User: The target is a MarR family transcriptional regulator from Methanobrevibacter: MIFLTGYGGVIIKFEKVVESHTYDRFGEILYILHKNNRKYLNDSLAEHDLNLLQAMCMLILLGKETCTQKELTEFLFLTKSGVTKAITKLEKDGYISKEKSPSDSRQYVLRLTKKGMEMIPTLIEINNRWEEEVGLNDLDDEFFEKLKTLAYNAIELNEKNQ

The starting design is a 72-residue minibinder: EVSEEKKALREVAKYALETLKKNPNGREEVREYAEEKLKEHGDVAAKIFDALISSSNPRALSGLLYYLLKSS

A model of the two together, with the target as the first chain:
């Protein structure tokens, strides 16, 4: 069992960790959910030569009429270099376009192309499938309202301690 | 034209969110509205909306619709 410790040896360990910790550690459960959600989404997106950051960029551009790279970086709470790499690949593959800002020719605004729009259903369906397969669709609204309350409380607690 | 598709999609998303908040069983009403509003914009917008409403979980639908509305 020691040999199976750490991330690389976790399949048997996961069941043992959950049993030995009685699954009441909220932070551990969040970590497991987050890690496995990201792995599933990235593995599924890789079949389309995309990664999660690229998909998130496209979904944000679906919701916004236009968006600068600075605004996109701020929305994602990520490093500028990571977003720049994602944007460069998306443009090269024809999913987005760049054009000069009408108000500031030093900046570019980003838009989805028709090819980008055509990929959006696939991005949404990948996420919908994960949620269905892990059983999120079987949970009631009260569960999600309580989770939202915790998230808002966590935000407020950090702001109060400023 | 992508811009017009996105505008139509945002309008439908707003209607869907408002309708499903009042009537969680109103998915058919939302589908009928979406079909009417999106048919003149080609099938990509309709495919996007179909993907948005395909989950049986109203919470998942609301989350994606919320992202569409944040740019307005």
């Amino acid at each position: 069992m020691i040999f199976l410790t750490g991330y690389g040896g976790v399949i048997i360990k996961f069941e043992k960790v959950v049993e030995s910790h009685t699954y009441d550690r909220f932070g551990e459960i969040l970590y497991i959910l987050h890690k496995n959600n990201r792995k599933y989404l990235n593995d599924s997106l890789a079949e389309h030569d995309l990664n999660l950051l690229q998909a998130m960029c496209m979904l944000i551009l679906l919701g916004k009429e236009t968006c600068t790279q600075k605004e996109l970086t701020e929305f994602l709470f990520l490093t500028k270099s990571g977003v720049t790499k994602a944007i460069t690949k998306l443009e090269k593959d024809g999913y987005i376009s760049k054009e000069k800002s009408p108000s500031d020719s030093r900046q570019y605004v980003l838009r989805l192309t028709k090819k980008g729009m055509e990929m959006i259903p696939t991005l949404i369906e990948i996420n919908n499938r994960w949620e269905e397969e892990v059983g999120l669709n079987d949970l009631d609204d009260e569960f999600f309202e309580k989770l939202k309350t915790l998230a808002y409380n966590a935000i407020e607690l950090n702001e109060k301690n400023q | 034209e992508v811009s017009e598709e996105k505008k139509a999609l945002r309008e439908v998303a707003k209607y869907a969110l408002e309708t499903l908040k009042k009537n969680p069983n109103g998915r058919e009403e939302v589908r009928e509205y979406a079909e009417e509003k999106l048919k003149e914009h080609g099938d990509v917008a309709a495919k996007i909306f179909d993907a948005l409403i395909s989950s049986s979980n109203p919470r998942a639908l609301s989350g994606l619709l919320y992202y569409l509305l944040k740019s307005s």

Where do they meet?

Advisor: Binder helices 1, 3 and 4 cover a hydrophobic patch formed by target Leu62, Met117, Ile120, Pro121 and Ile124, and reach the residues around it. All structures and effects here are predictions, with no binding measurements behind them. Each step edits the baseline, the best design so far.

User: What does Arg10Lys do in helix 1?

Advisor: It is predicted to be tolerated, leaving binding about level, and is not kept. Lysine turns a glancing contact into a hydrogen bond with the target's Gly63 backbone, but binder Tyr67 leaves target Phe75.

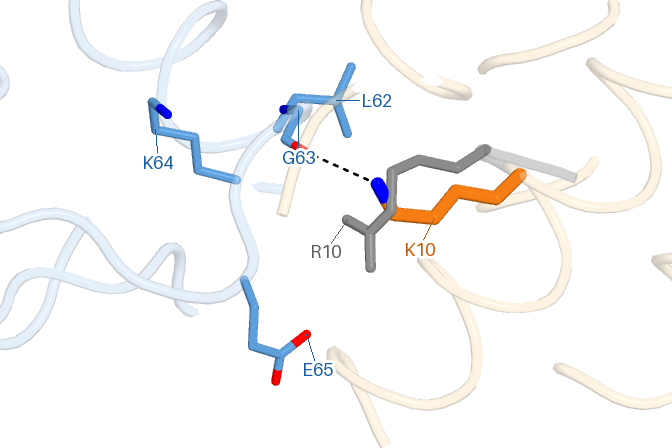
Arg10Lys near target Leu62 to Glu65, with the old side chain gray, the new orange and target residues blue. The close-ups each come from a single predicted structure, whose polar contacts are dashed; the text goes by what most predictions agree on, which may be fewer bonds.

User: And Glu5Arg, in the same helix?

Advisor: Predicted binding is far weaker, with no reliable bound arrangement. Glutamate only grazes target Met117, so its contacts do not explain the loss.

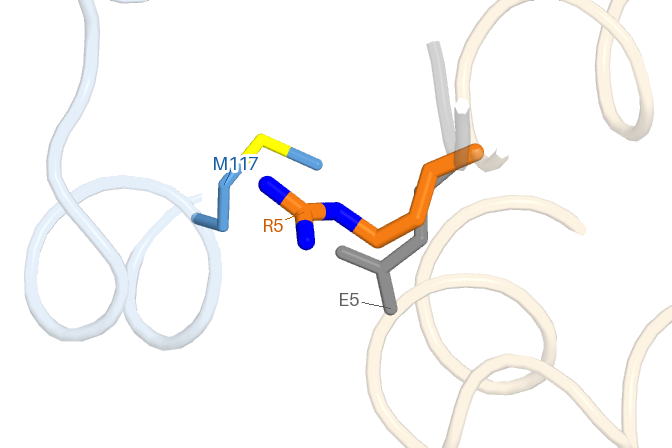
Glu5Arg beside target Met117.

User: What about Val44Thr in helix 3, Ser56Arg in the following loop, and Leu64Lys and Tyr67Phe in helix 4?

Advisor: Together they are predicted to be advantageous and become the baseline. Where contact was minimal, Arg56 forms salt bridges with target Glu132 and Asp138, while binder Lys64 pairs with target Glu131 and hydrogen-bonds to Asn128. Thr44 keeps valine's partners, and Phe67 shifts from target Phe75 to Leu59. Matching the acidic surface plausibly helps, though no edit is isolated.

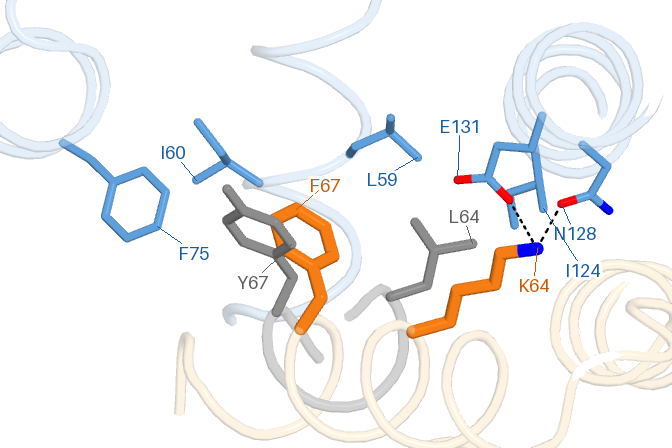
Tyr67Phe and Leu64Lys with target Leu59, Phe75, Asn128 and Glu131.

User: How does Ile48Leu fare in helix 3?

Advisor: It is predicted to be very damaging. Leucine retains target Leu62, Ile120 and Pro121 and adds Ile124, but two salt bridges and a hydrogen bond disappear elsewhere. Its different branching may shift how the binder sits.

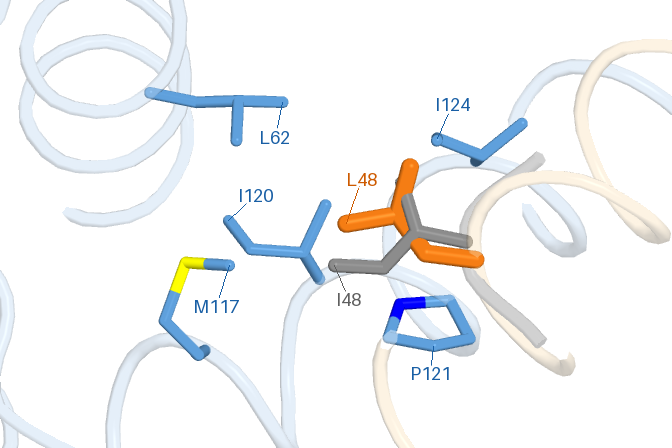
Ile48Leu among target Leu62, Ile120, Pro121 and Ile124.

User: Suppose Ile48Ala and Ala51Met in helix 3 join the loop edit Asn57Gln and Ser71Ala in helix 4?

Advisor: Predicted binding is much weaker, and no dependable complex emerges. Alanine probably underfills the hydrophobic patch and cannot make Ser71's side-chain hydrogen bond to target Gly63, but any of the four edits could contribute.

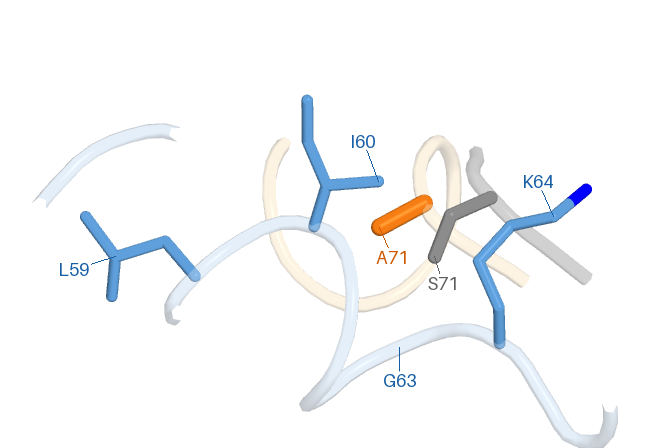
Ser71Ala near target Gly63 and Lys64.

User: What of Val2Gln and Leu9His in helix 1, with Thr44Leu and helix 4's Arg59Met?

Advisor: This step is predicted to be highly damaging. Gln2 trades packing on target Lys114 and Met117 for a hydrogen bond to the Leu112 backbone. Met59 keeps target Phe144 but loses the Glu145 salt bridge. His9 finds no lasting partner, and Leu44 keeps threonine's. The blame cannot be divided.

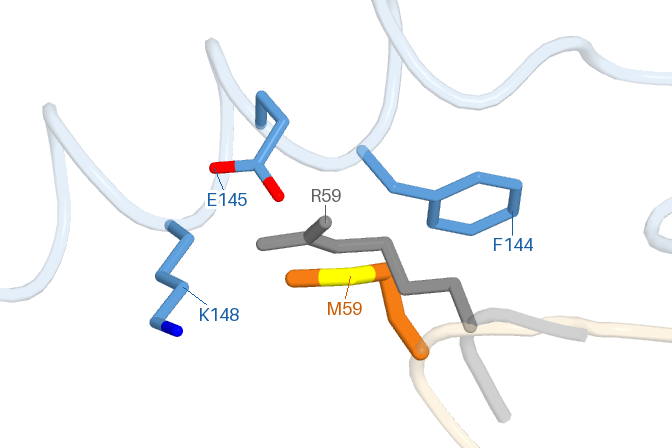
Arg59Met near target Phe144, Glu145 and Lys148, with the old binder overlaid on the new pose.

User: And Lys64Glu alone?

Advisor: Predicted binding is weaker. The links to target Asn128 and Glu131 vanish, and the acidic surroundings probably repel glutamate.

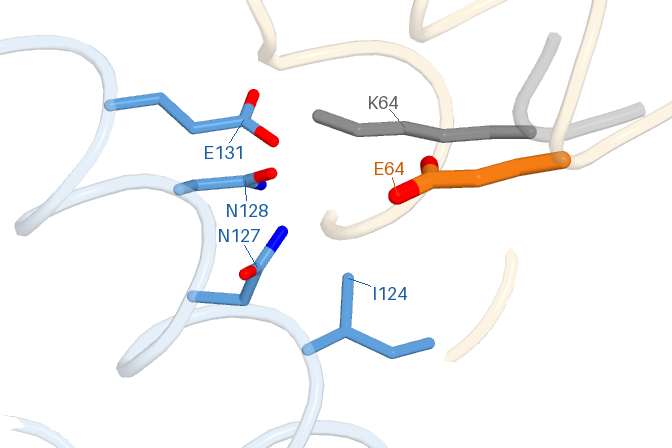
Lys64Glu with target Asn128 and Glu131.

User: How about Glu5Met and Lys6Phe in helix 1, plus Asn23Asp and Arg56Gly in loops?

Advisor: The set is predicted to be damaging. Met5 and Phe6 rest against target Met117, but Lys6's hydrogen bonds to the target backbone at Leu61, Lys64 and Glu65 go, as do salt bridges from binder positions 5, 56 and 64. Position 23 stays out of steady contact. The packing seems not to repay the polar losses.

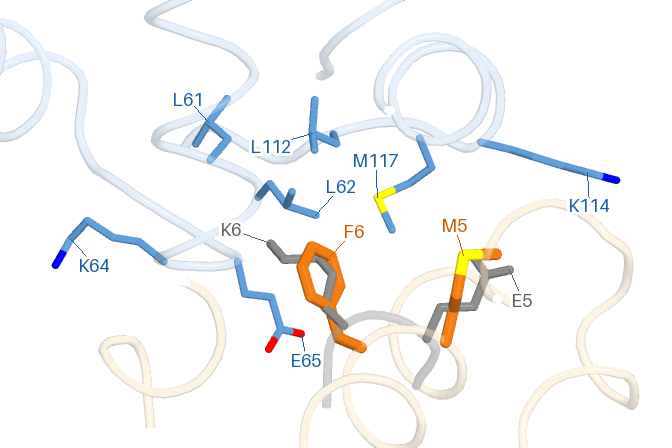
Lys6Phe and Glu5Met with target Leu61, Glu65, Lys114 and Met117.

User: What happens with Val2Phe, Glu5Leu, Lys6Trp and Ile48Met?

Advisor: Predicted binding is far weaker, and the binder's placement becomes uncertain. Larger side chains may crowd the area around target Met117, and tryptophan cannot reproduce lysine's hydrogen bonding.

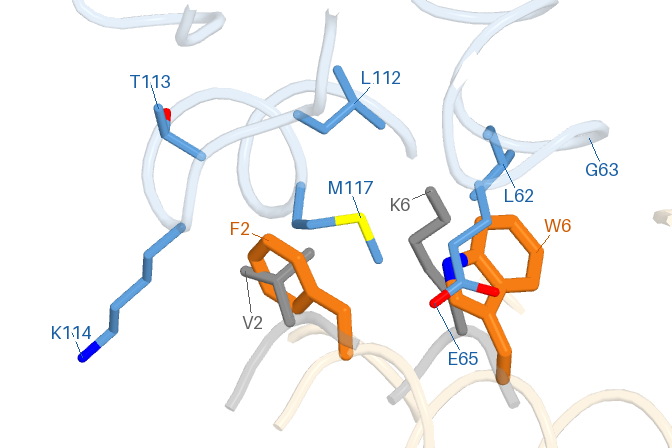
Lys6Trp and Val2Phe near target Leu62, Glu65, Lys114 and Met117.

User: And Val2Met by itself?

Advisor: It is predicted to be damaging. Methionine keeps target Met117 but exchanges Lys114 for Thr113, while distant binder Arg56 loses its salt bridges. Compact valine may seat the helix better.

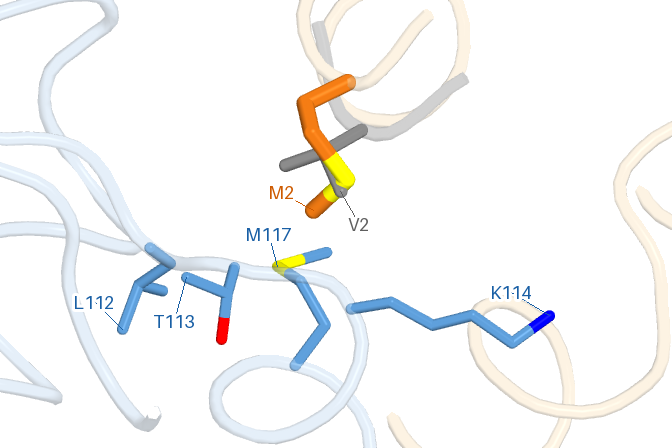
Val2Met with target Thr113, Lys114 and Met117.

User: What does Leu68Gln do in helix 4?

Advisor: Predicted binding weakens. Leucine lies against target Leu62, which glutamine only brushes, probably because a polar amide suits that greasy surface poorly.

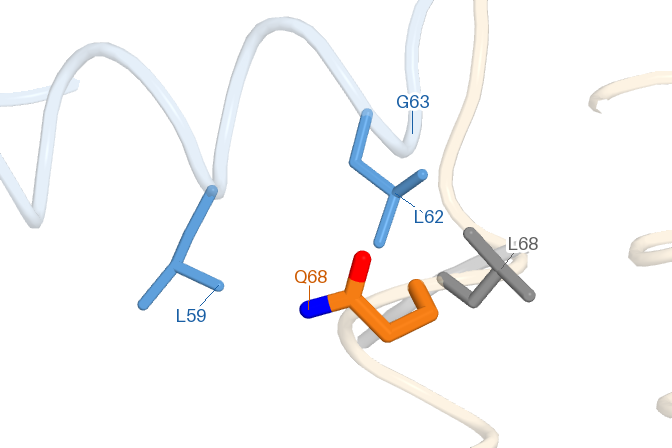
Leu68Gln near target Leu59, Leu62 and Gly63.

User: And Ala51Ile?

Advisor: This edit is predicted to be damaging. Isoleucine reaches target Pro121 and Glu125 but gives up alanine's packing on Ile124 and backbone hydrogen bond to Asn128, suggesting limited room.

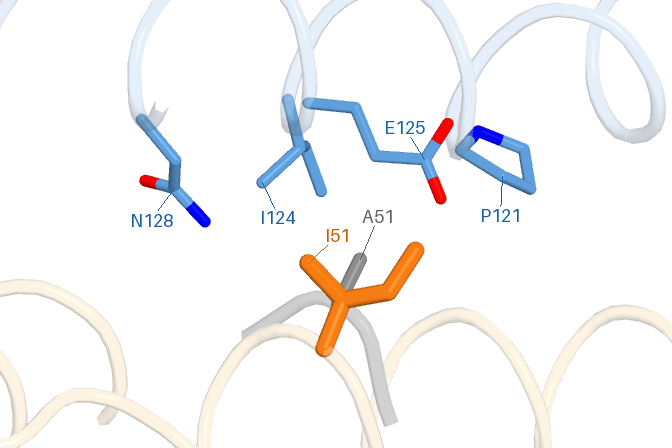
Ala51Ile with target Pro121, Ile124, Glu125 and Asn128.

User: How does Arg59Tyr fare?

Advisor: Predicted binding is stronger, and Tyr59 joins the baseline. It preserves packing on target Asp141, Phe144 and Glu145, replacing the Glu145 salt bridge with a hydrogen bond. Removing a positive charge near target Lys148 probably helps, and the ring may suit Phe144.

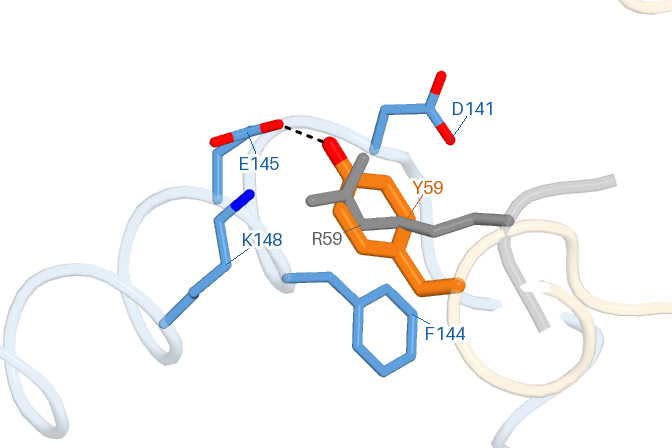
Arg59Tyr with target Asp141, Phe144, Glu145 and Lys148.

User: What about the reversal Arg56Ser?

Advisor: It is predicted to be damaging. Serine hydrogen-bonds to target Glu132 and Asn137, but the Glu132 salt bridge is gone, which suggests the charge matters.

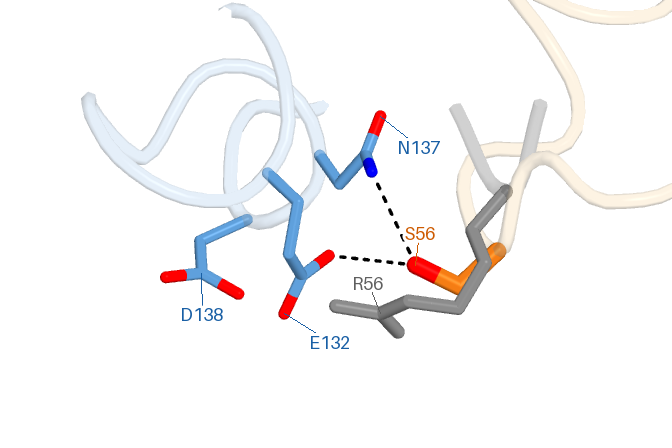
Arg56Ser near target Glu132, Asn137 and Asp138.

User: And Ala51Leu?

Advisor: Predicted binding is much weaker. Leucine keeps alanine's contacts and adds target Glu125, yet binder Thr44, Ser55 and Asn57 lose contacts. As with isoleucine, bulk may disturb the fit.

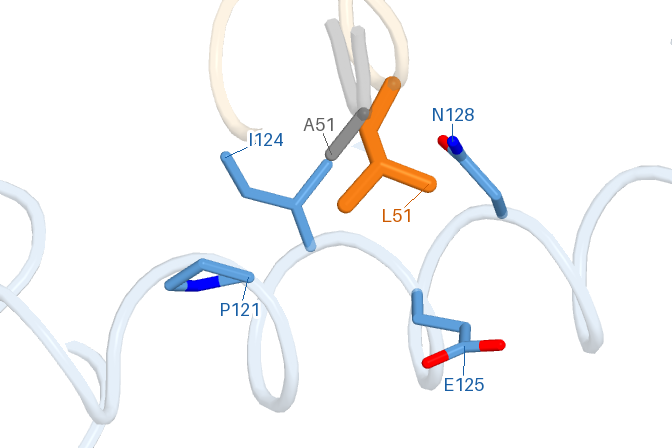
Ala51Leu with target Pro121, Ile124, Glu125 and Asn128.

User: What comes of Leu68Pro?

Advisor: It is predicted to be severely damaging. Contact moves from target Leu62 to Phe75, and binder Phe67 leaves target Leu59. Proline probably distorts helix 4.

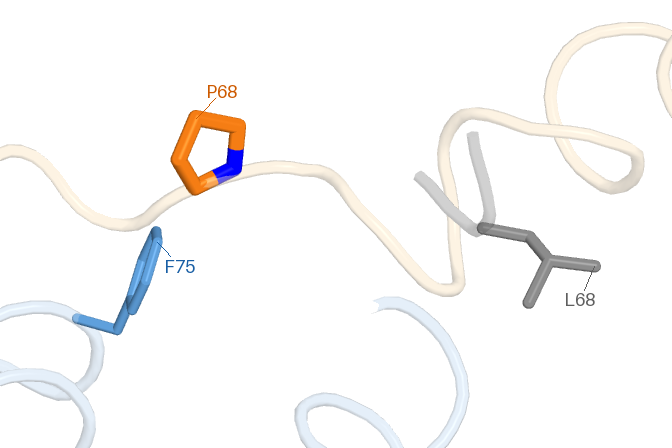
Leu68Pro near target Phe75, with the old binder overlaid on the new pose.

User: How about Glu5Lys, Leu9Ile, Ile48Thr and Phe67Tyr?

Advisor: Predicted binding is far weaker. Thr48 only skims the hydrophobic patch, and Tyr67 loses phenylalanine's packing on target Leu59, Ile60 and Phe75. Positions 5 and 9 make little contact either way. Added polarity at 48 and 67 is a plausible cause, though not isolated.

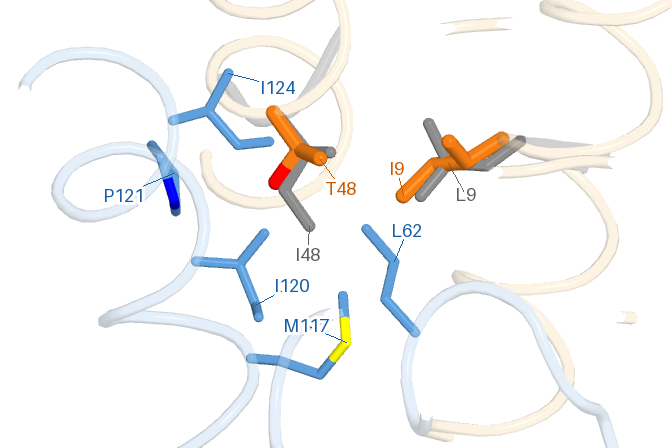
Ile48Thr and Leu9Ile among target Leu62, Met117, Ile120 and Pro121.

User: And Arg10Glu?

Advisor: It is predicted to be damaging. Both residues merely graze the target, so direct contacts explain little, though nearby target Glu65 may repel glutamate.

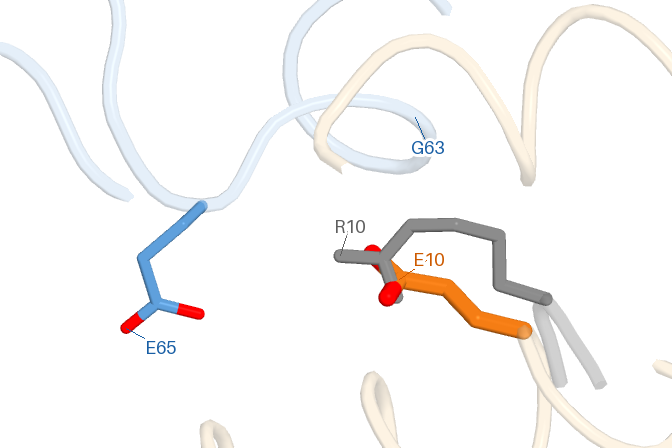
Arg10Glu near target Gly63 and Glu65.

User: What does Ala60Leu do in helix 4?

Advisor: It is predicted to be advantageous and is kept. Alanine hardly reaches target Glu131, whereas leucine nestles against Glu131, Leu136, Asn137 and Phe144, apparently filling unused space. Binder Arg56 also regains a salt bridge with target Asp138.

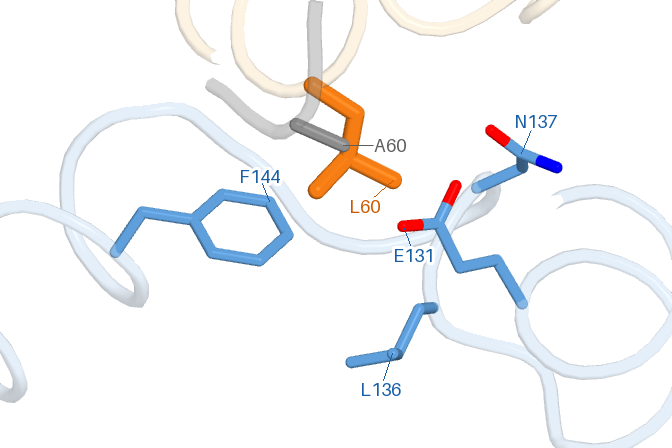
Ala60Leu with target Glu131, Leu136, Asn137 and Phe144.

User: Which design is best overall?

Advisor: The one carrying Val44Thr, Ser56Arg, Arg59Tyr, Ala60Leu, Leu64Lys and Tyr67Phe. Its interface is confidently modelled, and its predicted binding is far stronger than the starting design's: EVSEEKKALREVAKYALETLKKNPNGREEVREYAEEKLKEHGDTAAKIFDALISSRNPYLLSGKLYFLLKSS

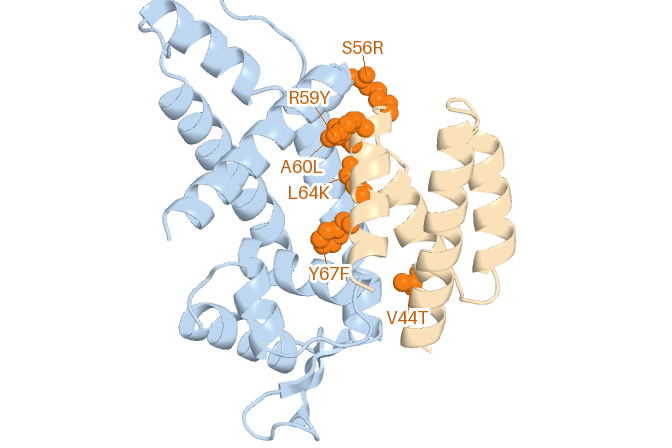
The final complex, with the target pale blue, the binder pale orange and changed side chains as orange spheres.

User: So what does this target want from a binder?

Advisor: The predictions favor closely fitting hydrophobic side chains: binder Ile48 on the central patch, Val2 against target Met117, Leu68 against target Leu62, and Phe67 by target Leu59, Ile60 and Phe75, with a small alanine at 51. Near target Phe144, they favor leucine at 60 and a neutral, hydrogen-bonding tyrosine at 59. Binder Arg56 and Lys64 supply positive charge for target Glu131, Glu132 and Asp138, while binder Lys6 hydrogen-bonds to the target backbone.

They argue against bulk at binder position 51, methionine at 2, even leucine at 48, glutamine or proline at 68, glutamate at 10 or 64, and arginine at 5. A new contact is not enough by itself, since several edits that add one lose others and are predicted to bind more weakly.